Side-chain swaps in a minibinder against a CH-like domain-containing protein

A tyrosine on one helix of the target offers a binder both a ring to lie against and a hydroxyl to hydrogen-bond with. The site also includes two methionines and a helical face rich in glutamine. The target is a CH-like domain-containing protein from the obscura group, possibly just one domain of it, and the binder is a helical miniprotein of 81 residues. All structures and outcomes here are computed predictions, not assay results.

Target sequence: MSSFRQLNYQQCQTLDQWLLTYGVLLNHRTRHEFSDVLPVARLFNKVHPGRVDLNRYVARNSVALKASNWRIFNARVLKKMNMGLTPKDEDKLARAVEWVQDALLYRLMMTVEEIDDVGQDFSYENSAPKIKKRNQETLM

Starting binder sequence: HLTKEEKRARYKAQIKLLEGYIRTLSGKWETLFGGVKALQAEGKDTPEVKERIKAILRLMIKVLKKIENAQEDIEDLEELL

In silico complex, binder last:
């Protein structure tokens, strides 16, 4: 699994808007809450119902115990989604390192919908008369 | 059958085309994001506005996926140089 990278402007803006559709606003308080795995696991379960057994997680308040929760979540959930964490990533999440939190949530967002036929519409031969619909064509 | 120098020139040309494609996609993203901001600026918190914002966000996510795929293709071509 590739390591996390810091998000650029477009990625951050898209992520912030997407999180709002789930009632999540990233601020100092929510970032601190998200250093524990359970609130993040709840979000994962809202996005992909049935993917997370929430009963496995008990709220923790120390970095070491939070990191242990992240290791369990990584093994049981994230690795199965091809989103595996390194031990350094687990520690950074437990310490509320904002750019790592952003990167993880961004990967979750990117699992929501497969892009339509990857690379299929990279040709601009849109002259093809497939069922192309424009407002004016429906009015003819 | 291409020489090594001809293959490198072809790869460089493909990278330039992909860079142009990415710029076009980034423009589409900006237009879509402008649409979201315009809807939010109206200040109406109706179910219809929320659904329109979600629809635009789905398109913005698809554009980001296409950009990232094209960036990966550029990285692959650069490894061949």
């Amino acid at each position: 699994m590739s390591s996390f990278r810091q998000l650029n402007y477009q990625q951050c803006q898209t992520l912030d808007q997407w999180l709002l559709t789930y009632g999540v606003l990233l601020n100092h308080r929510t970032r601190h809450e998200f250093s524990d795995v359970l609130p993040v696991a709840r979000l994962f379960n809202k996005v992909h119902p049935g993917r997370v057994d929430l009963n496995r997680y008990v709220a923790r308040n120390s970095v070491a115990l939070k990191a242990s929760n992240w290791r369990i979540f990584n093994a049981r959930v994230l690795k199965k989604m091809n989103m595996g964490l390194t031990p350094k990533d687990e520690d950074k999440l437990a310490r509320a390192v904002e750019w790592v939190q952003d990167a993880l949530l961004y990967r979750l967002m990117m699992t929501v919908e497969e892009i339509d036929d990857v690379g299929q519409d990279f040709s601009y031969e849109n002259s093809a008369p497939k069922i192309k619909k424009r407002n004016q064509e429906t009015l003819m | 059958h291409l020489t090594k120098e001809e293959k490198r020139a072809r790869y460089k040309a493909q990278i330039k085309l992909l860079e142009g494609y990415i710029r076009t996609l980034s423009g589409k993203w900006e237009t879509l994001f402008g649409g979201v901001k315009a809807l939010q600026a109206e200040g109406k918190d109706t179910p219809e506005v929320k659904e329109r914002i979600k629809a635009i966000l789905r398109l913005m996510i698809k554009v980001l996926k296409k950009i990232e795929n094209a960036q990966e293709d550029i990285e692959d071509l650069e490894e061949l140089l």

Each trial is made from, and compared with, the parent sequence, meaning the best design so far. Residues belong to the binder unless marked as the target's.

1. Carrying K62R, the binder is predicted to be essentially unchanged in binding. On helix 2, K62 only grazes target E113, whereas arginine forms a salt bridge with it, and a shift in pose brings R58 against the same glutamate. The charge pair may earn little more than it costs to pull both groups out of water. The swap is not kept.

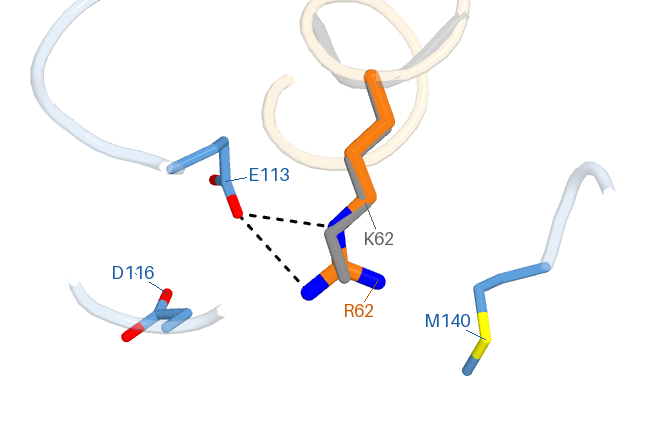
K62R near target E113, D116 and M140, with the old side chain in gray, the new one in orange and target residues in blue. Here and below, any dashes link polar atoms that lie close in one sampled model; only those that persist from model to model count as bonds in the text.

2. For S26Y+W29H+V36N, the computed annotation is strongly affinity-reducing. All three positions lie on helix 1. In the parent sequence, W29 rests against target Y9, Q10 and Q13 and hydrogen-bonds to target T14, while S26 brushes target Q10 and V36 meets target Q17. The variant cannot be placed reliably on the target. Losing the broad tryptophan ring is a plausible cause, though no swap is isolated, and all are dropped.

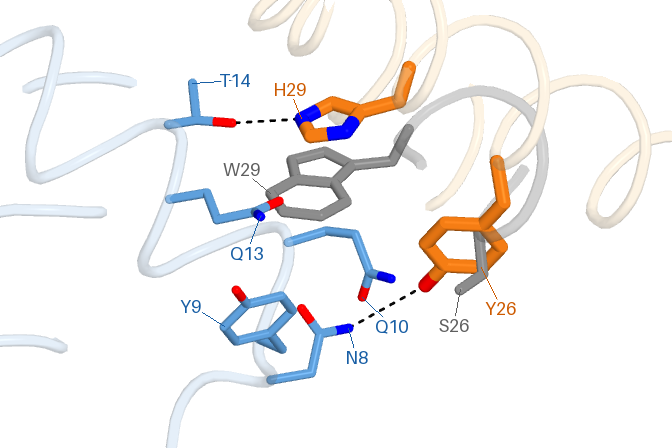
W29H and S26Y beside target Y9, Q10, Q13 and T14.

3. The V36I+E68M+N69K variant is expected to bind less avidly than the parent sequence. On helix 2, E68 hydrogen-bonds to target Q11 and Y106; methionine still lies against the tyrosine but makes neither bond. I36 has less contact with target Q17 than valine does, and K69 just reaches target Y124. New contacts from M60, K62 and L64 do not compensate. The lost hydrogen bonds may contribute, and the set is discarded.

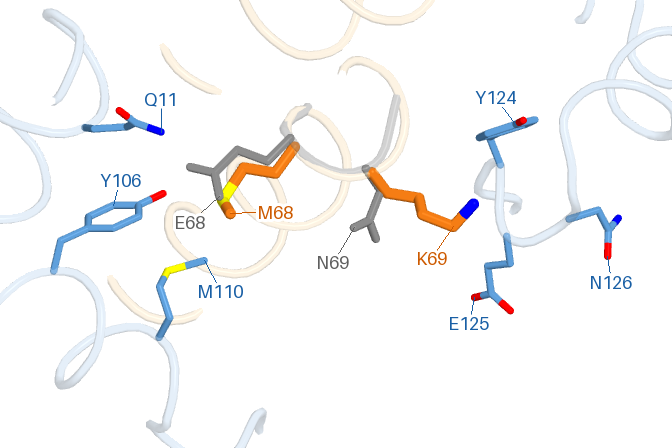
E68M and N69K with target Q11, Y106, M110 and Y124.

4. Following I61R+K62R+E68D, the binder is predicted to bind far less tightly. These helix 2 swaps yield no dependable pose, so their new contacts are unknown. I61 normally sits against target M109, and a charge in that nonpolar spot could be costly, but the three effects cannot be separated here. The parent sequence stays.

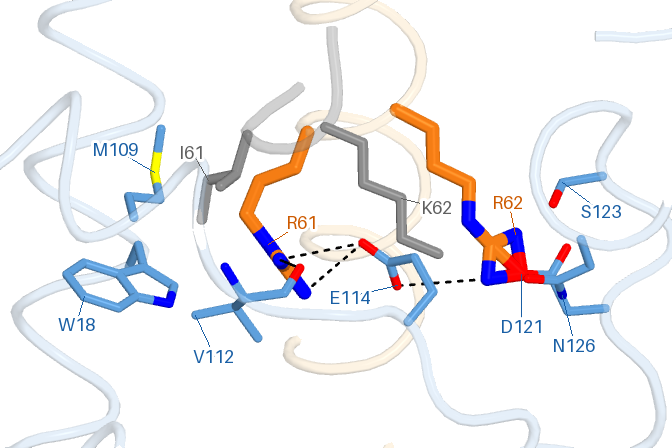
K62R and I61R near target W18, M109, V112 and D121.

5. The E68D change alone seems to help predicted binding. Aspartate, one methylene shorter, gives up packing against target Y106 but keeps the hydrogen bonds to target Q11 and Y106. The pose adjusts so that I61 and L64 reach target M110, and L64 also meets target Q11. The shorter acid probably lets helix 2 seat more snugly, and it is unlikely to explain the loss in trial 4. E68D enters the parent sequence.

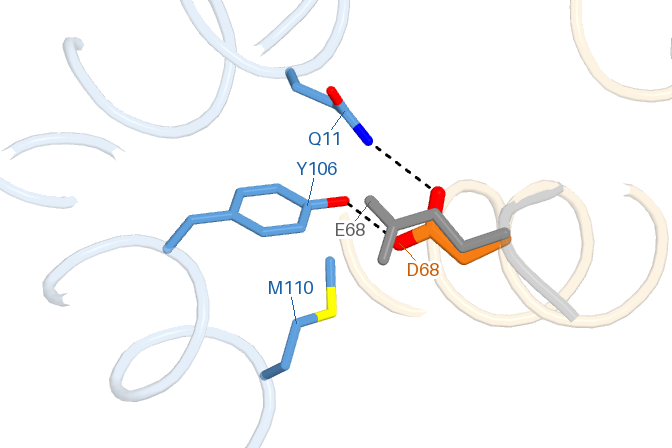
E68D beside target Q11, Y106 and M110.

6. Carrying R58I, the binder is impaired in modelled binding. R58, on helix 2, makes only glancing contact with target E113, and isoleucine finds no lasting partner as the pose moves. Attraction to this acidic stretch of the target may be lost, although the contacts alone explain little. R58 is retained.

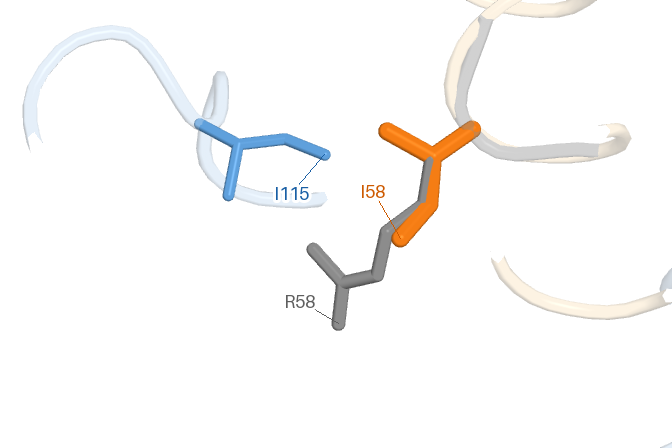
R58I shown with target I115.

7. The predicted annotation for L64F+A70M+D76G is strongly affinity-reducing. On helix 2 of the parent sequence, L64 nestles among target Q10, Q11, T14, Y106 and M110, D76 forms a salt bridge with target R134, and A70 has no regular partner. No trustworthy pose emerges for the variant. Phenylalanine may be too bulky for the leucine's place, and glycine both removes a charge and tends to weaken helices. Either could matter, and none of the swaps is kept.

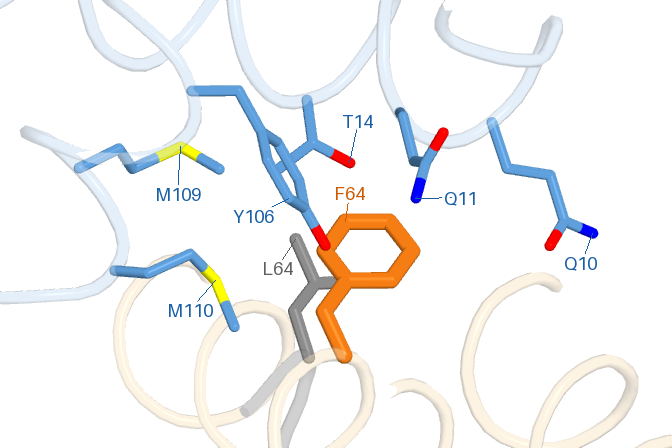
L64F among target Q10, Q11, T14, Y106, M109 and M110.

8. The R52E variant is expected to bind about as well as the parent sequence. Neither side chain at this helix 2 position holds a contact with the target, which probably explains why reversing the charge is tolerated. A shift in pose brings K62 against target E114 without evident benefit. R52 stays.

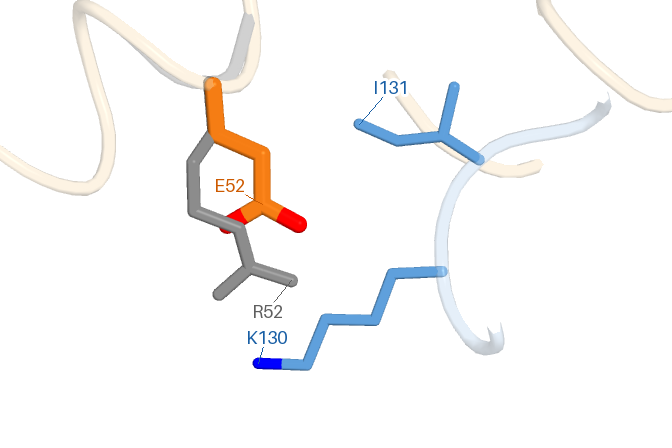
R52E shown with target K130 and I131.

9. Following K62R+D73L, the binder is predicted to bind more tightly. On helix 2, position 62 trades a faint contact with target D116 for one with target Y124, and L73 skims target I131 where aspartate has no steady partner. Such light contacts do not explain the gain. The neutral result for K62R in trial 1 points toward D73L, but that comparison involves a different parent sequence. Both swaps are carried forward.

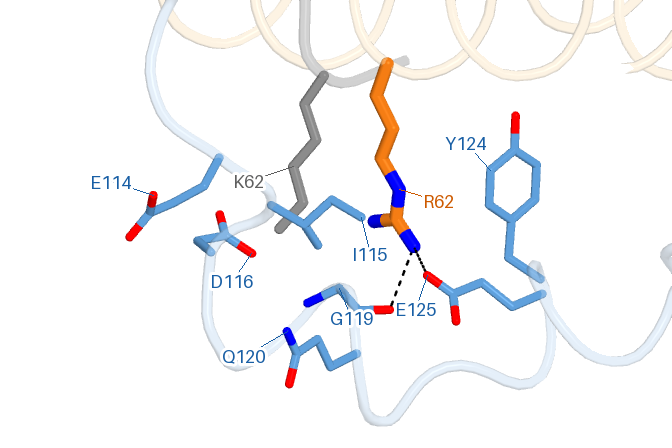
K62R near target E114, I115, D116 and Y124.

10. The D76I change seems to help, according to the prediction. In the current parent sequence, D76 on helix 2 no longer pairs with target R134, and isoleucine makes no persistent contact either. The pose shifts, but the contacts offer no explanation. One possibility is that isoleucine suits the helix better than aspartate does. D76I joins the parent sequence.

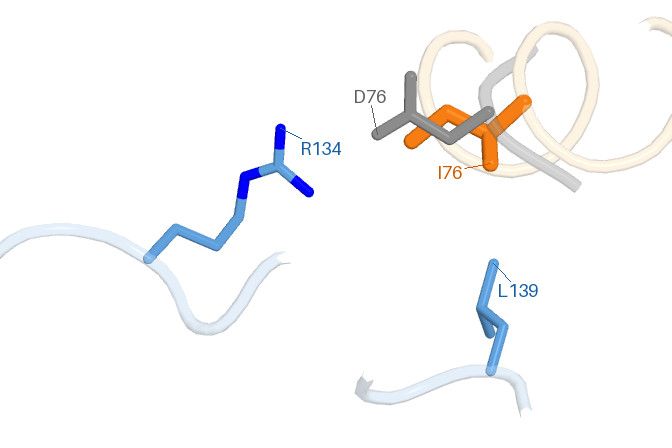
D76I shown with target R134 and L139.

11. Carrying Q40N+I67K+L73D, the binder is impaired in predicted binding. Shortening Q40 on helix 1 costs its hydrogen bond to target Q17. On helix 2, K67 gains a hydrogen bond to target Q10, which isoleucine only grazes, and position 73 moves from target L139 to target I131. Y21 and K28 pick up contacts with target Y124 and F122, respectively. The lost bond or an acid against a nonpolar residue may outweigh these gains. The set is dropped.

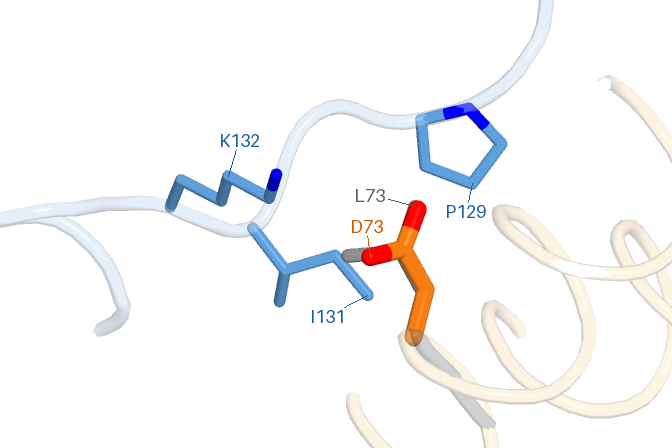
L73D near target P129, I131 and K132.

12. For Q14M+W29Y+L73E, the computed annotation is strongly affinity-reducing. Y29 lies against target Q10 and hydrogen-bonds to its backbone and to target Q13 and T14, but lacks tryptophan's packing against target Y9 and Q13. E73 loses the leucine's contact with target L139, while binder position 14, on helix 1, stays out of the interface. V36 also leaves target Q17, and L64 leaves target Y106. Extra hydrogen bonds apparently cannot replace so much packing, and the parent sequence stands.

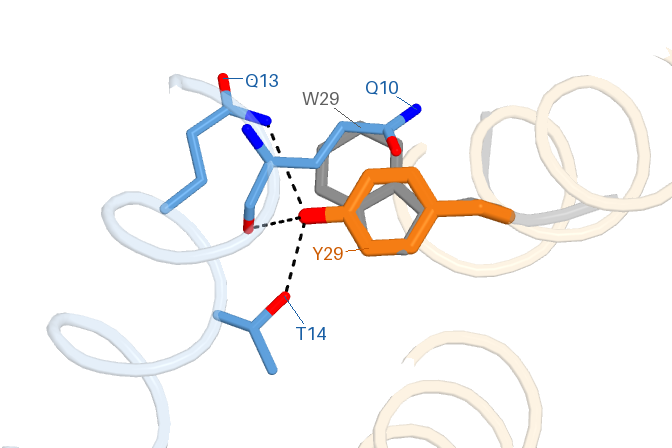
W29Y beside target Q10, Q13 and T14.

13. The K65R+I67K+E79T variant is expected to bind more avidly than the parent sequence. On helix 2, R65 preserves the lysine's packing and backbone hydrogen bond with target M110, K67 again bonds to target Q10, and position 79 has no steady contact before or after. R58 settles against target I115 in the shifted pose. The new bond could contribute, but I67K also appears in the unfavorable trial 11, and no swap is isolated. All three are adopted.

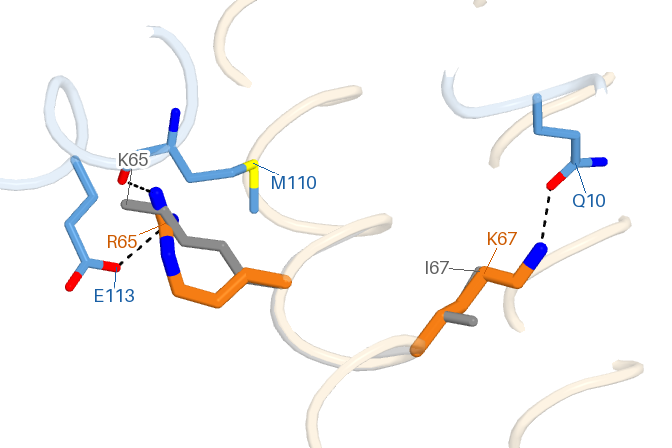
K65R and I67K with target Q10, M110 and E113.

14. Following W29Y alone, the binder is predicted to bind less tightly. Tyrosine keeps the hydrogen bond to target T14 and the contact with target Q10, adding a bond to that residue's backbone. It loses the packing against target Y9 and Q13, however, and R58 slips off target I115. The breadth of tryptophan's double ring appears to be worth more here than another polar link. W29 stays.

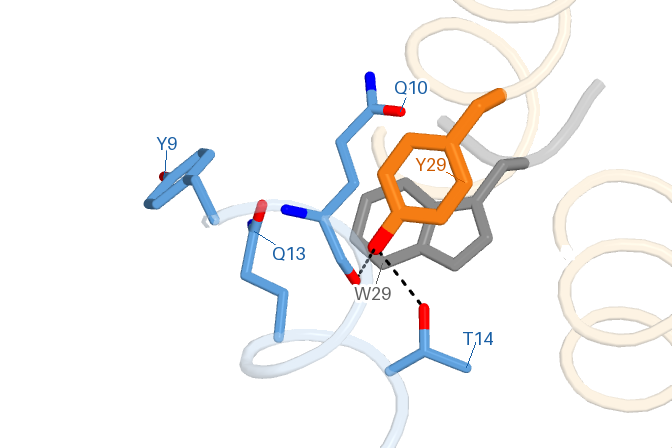
W29Y among target Y9, Q10, Q13 and T14.

15. The E75Y change seems to do nothing appreciable to predicted binding. E75, late in helix 2, forms a salt bridge with R5 in a target loop, and tyrosine instead lies against that arginine. Aromatic rings can pair favorably with arginine, so one interaction may simply replace the other. The swap is not kept.

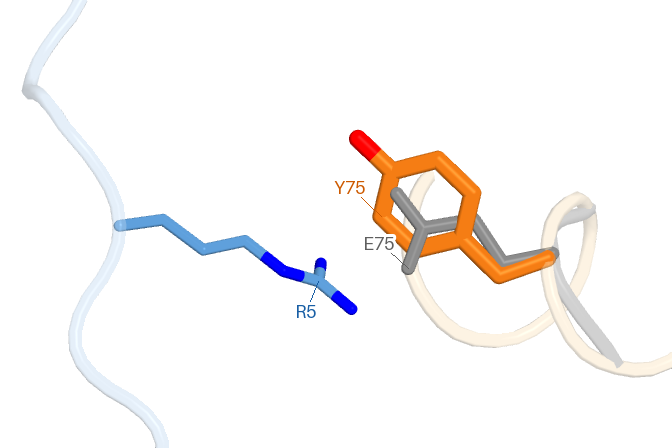
E75Y beside target R5.

16. Carrying E75Q, the binder is about unchanged in modelled binding. The salt bridge with target R5 becomes a hydrogen bond; elsewhere, I61 meets target W18 and R65 bonds to the backbone of target V112. Since acid, amide and aromatic side chains fare alike, a charge at position 75 appears dispensable. The parent sequence keeps E75.

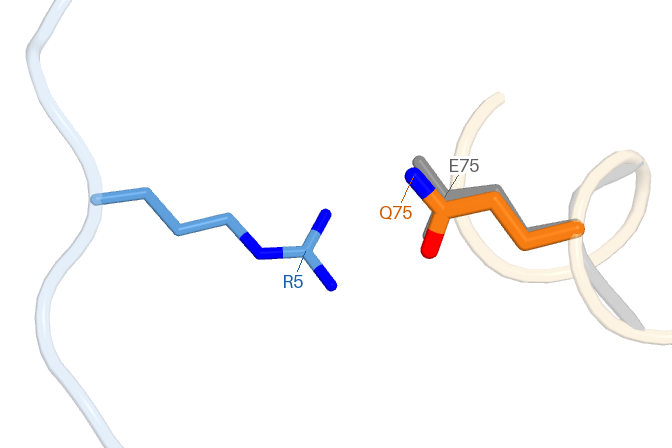
E75Q beside target R5.

17. The predicted annotation for S26V+L57H+I61K is strongly affinity-reducing. In the parent sequence, S26 lightly touches target Q10, while on helix 2 L57 rests against target Q17 and I61 against target M109 and M110. The variant has no reliable pose. As in trial 4, a positive charge at position 61 is a reasonable suspect, but in both cases other swaps accompany it. The set is discarded.

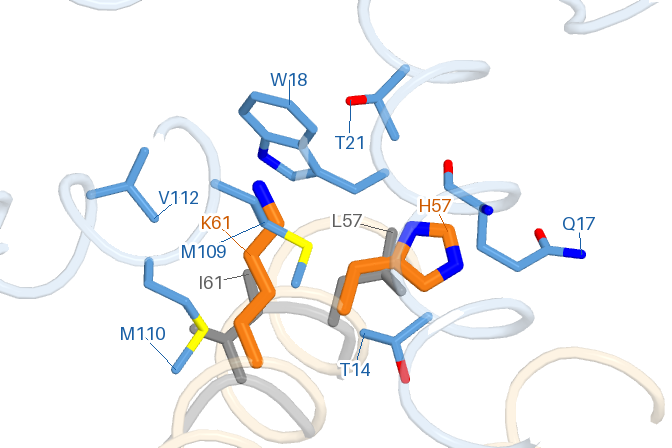
I61K and L57H near target Q17, W18, M109 and M110.

18. The K67A+N69T+L73R variant is expected to bind about as well as the parent sequence. Alanine removes the hydrogen bond to target Q10, while positions 69 and 73, also on helix 2, hold no lasting contact in either design. As the pose moves, S26 bonds to target Q10 and L64 regains target M110, which may offset the loss. These swaps are not adopted.

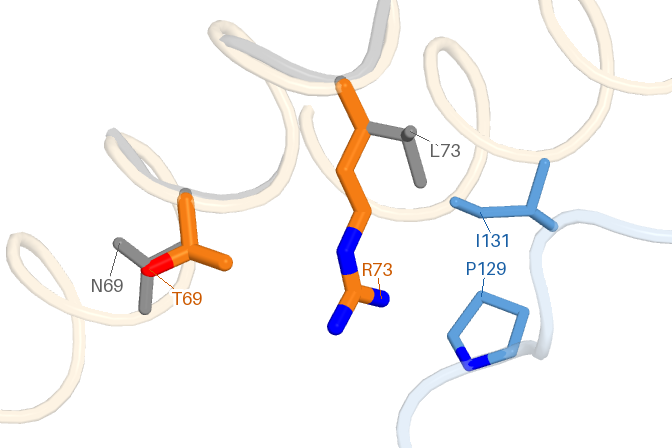
L73R and N69T shown with target P129 and I131.

The best design is the parent sequence from trial 13, carrying K62R+K65R+I67K+D73L+D76I+E79T along with the earlier E68D. It is predicted to bind far better than the starting design, and its interface is modelled with confidence.

Final binder sequence: HLTKEEKRARYKAQIKLLEGYIRTLSGKWETLFGGVKALQAEGKDTPEVKERIKAILRLMIRVLRKKDNAQELIEILETLL

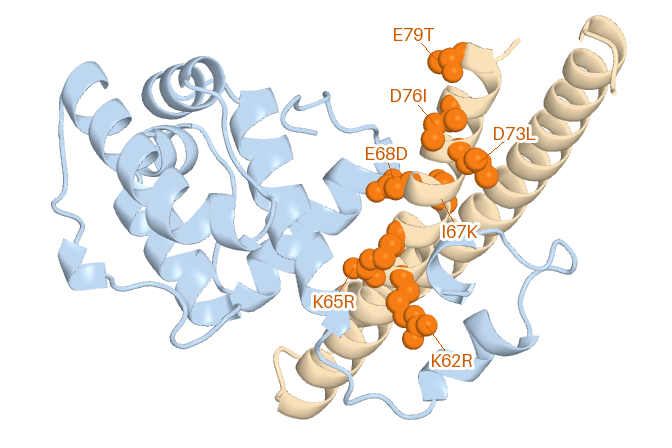
The whole final complex, with the target in pale blue, the binder in pale orange and side chains that differ from the start as orange spheres.

Against this target, the predictions favor nonpolar packing flanked by hydrogen bonds. On helix 1, they favor tryptophan at position 29, spanning target Y9, Q10 and Q13 and bonding to target T14, and the best design retains a glutamine at 40 long enough to bond to target Q17. On helix 2, aliphatic L57, I61 and L64 cover target Q17, T14, Y106, M109 and M110. Aspartate is preferred to glutamate at 68 for bonding to target Q11 and Y106, and a long basic side chain at 65 reaches the backbone of target M110.

Around this core, the predictions prefer arginine to isoleucine at 58 and isoleucine to aspartate at 76, while positions 52 and 75 tolerate the swaps tried. R62 ends up paired with target D121 and K67 with target Q10, but an added salt bridge or hydrogen bond does not reliably improve predicted binding. The clearest thing to avoid is a smaller ring at 29. On the less certain evidence of combined swaps, the predictions also disfavor a positive charge at 61, a bulky aromatic at 64, an acid at 73, and side chains that give up the hydrogen bonds at 40 or 68.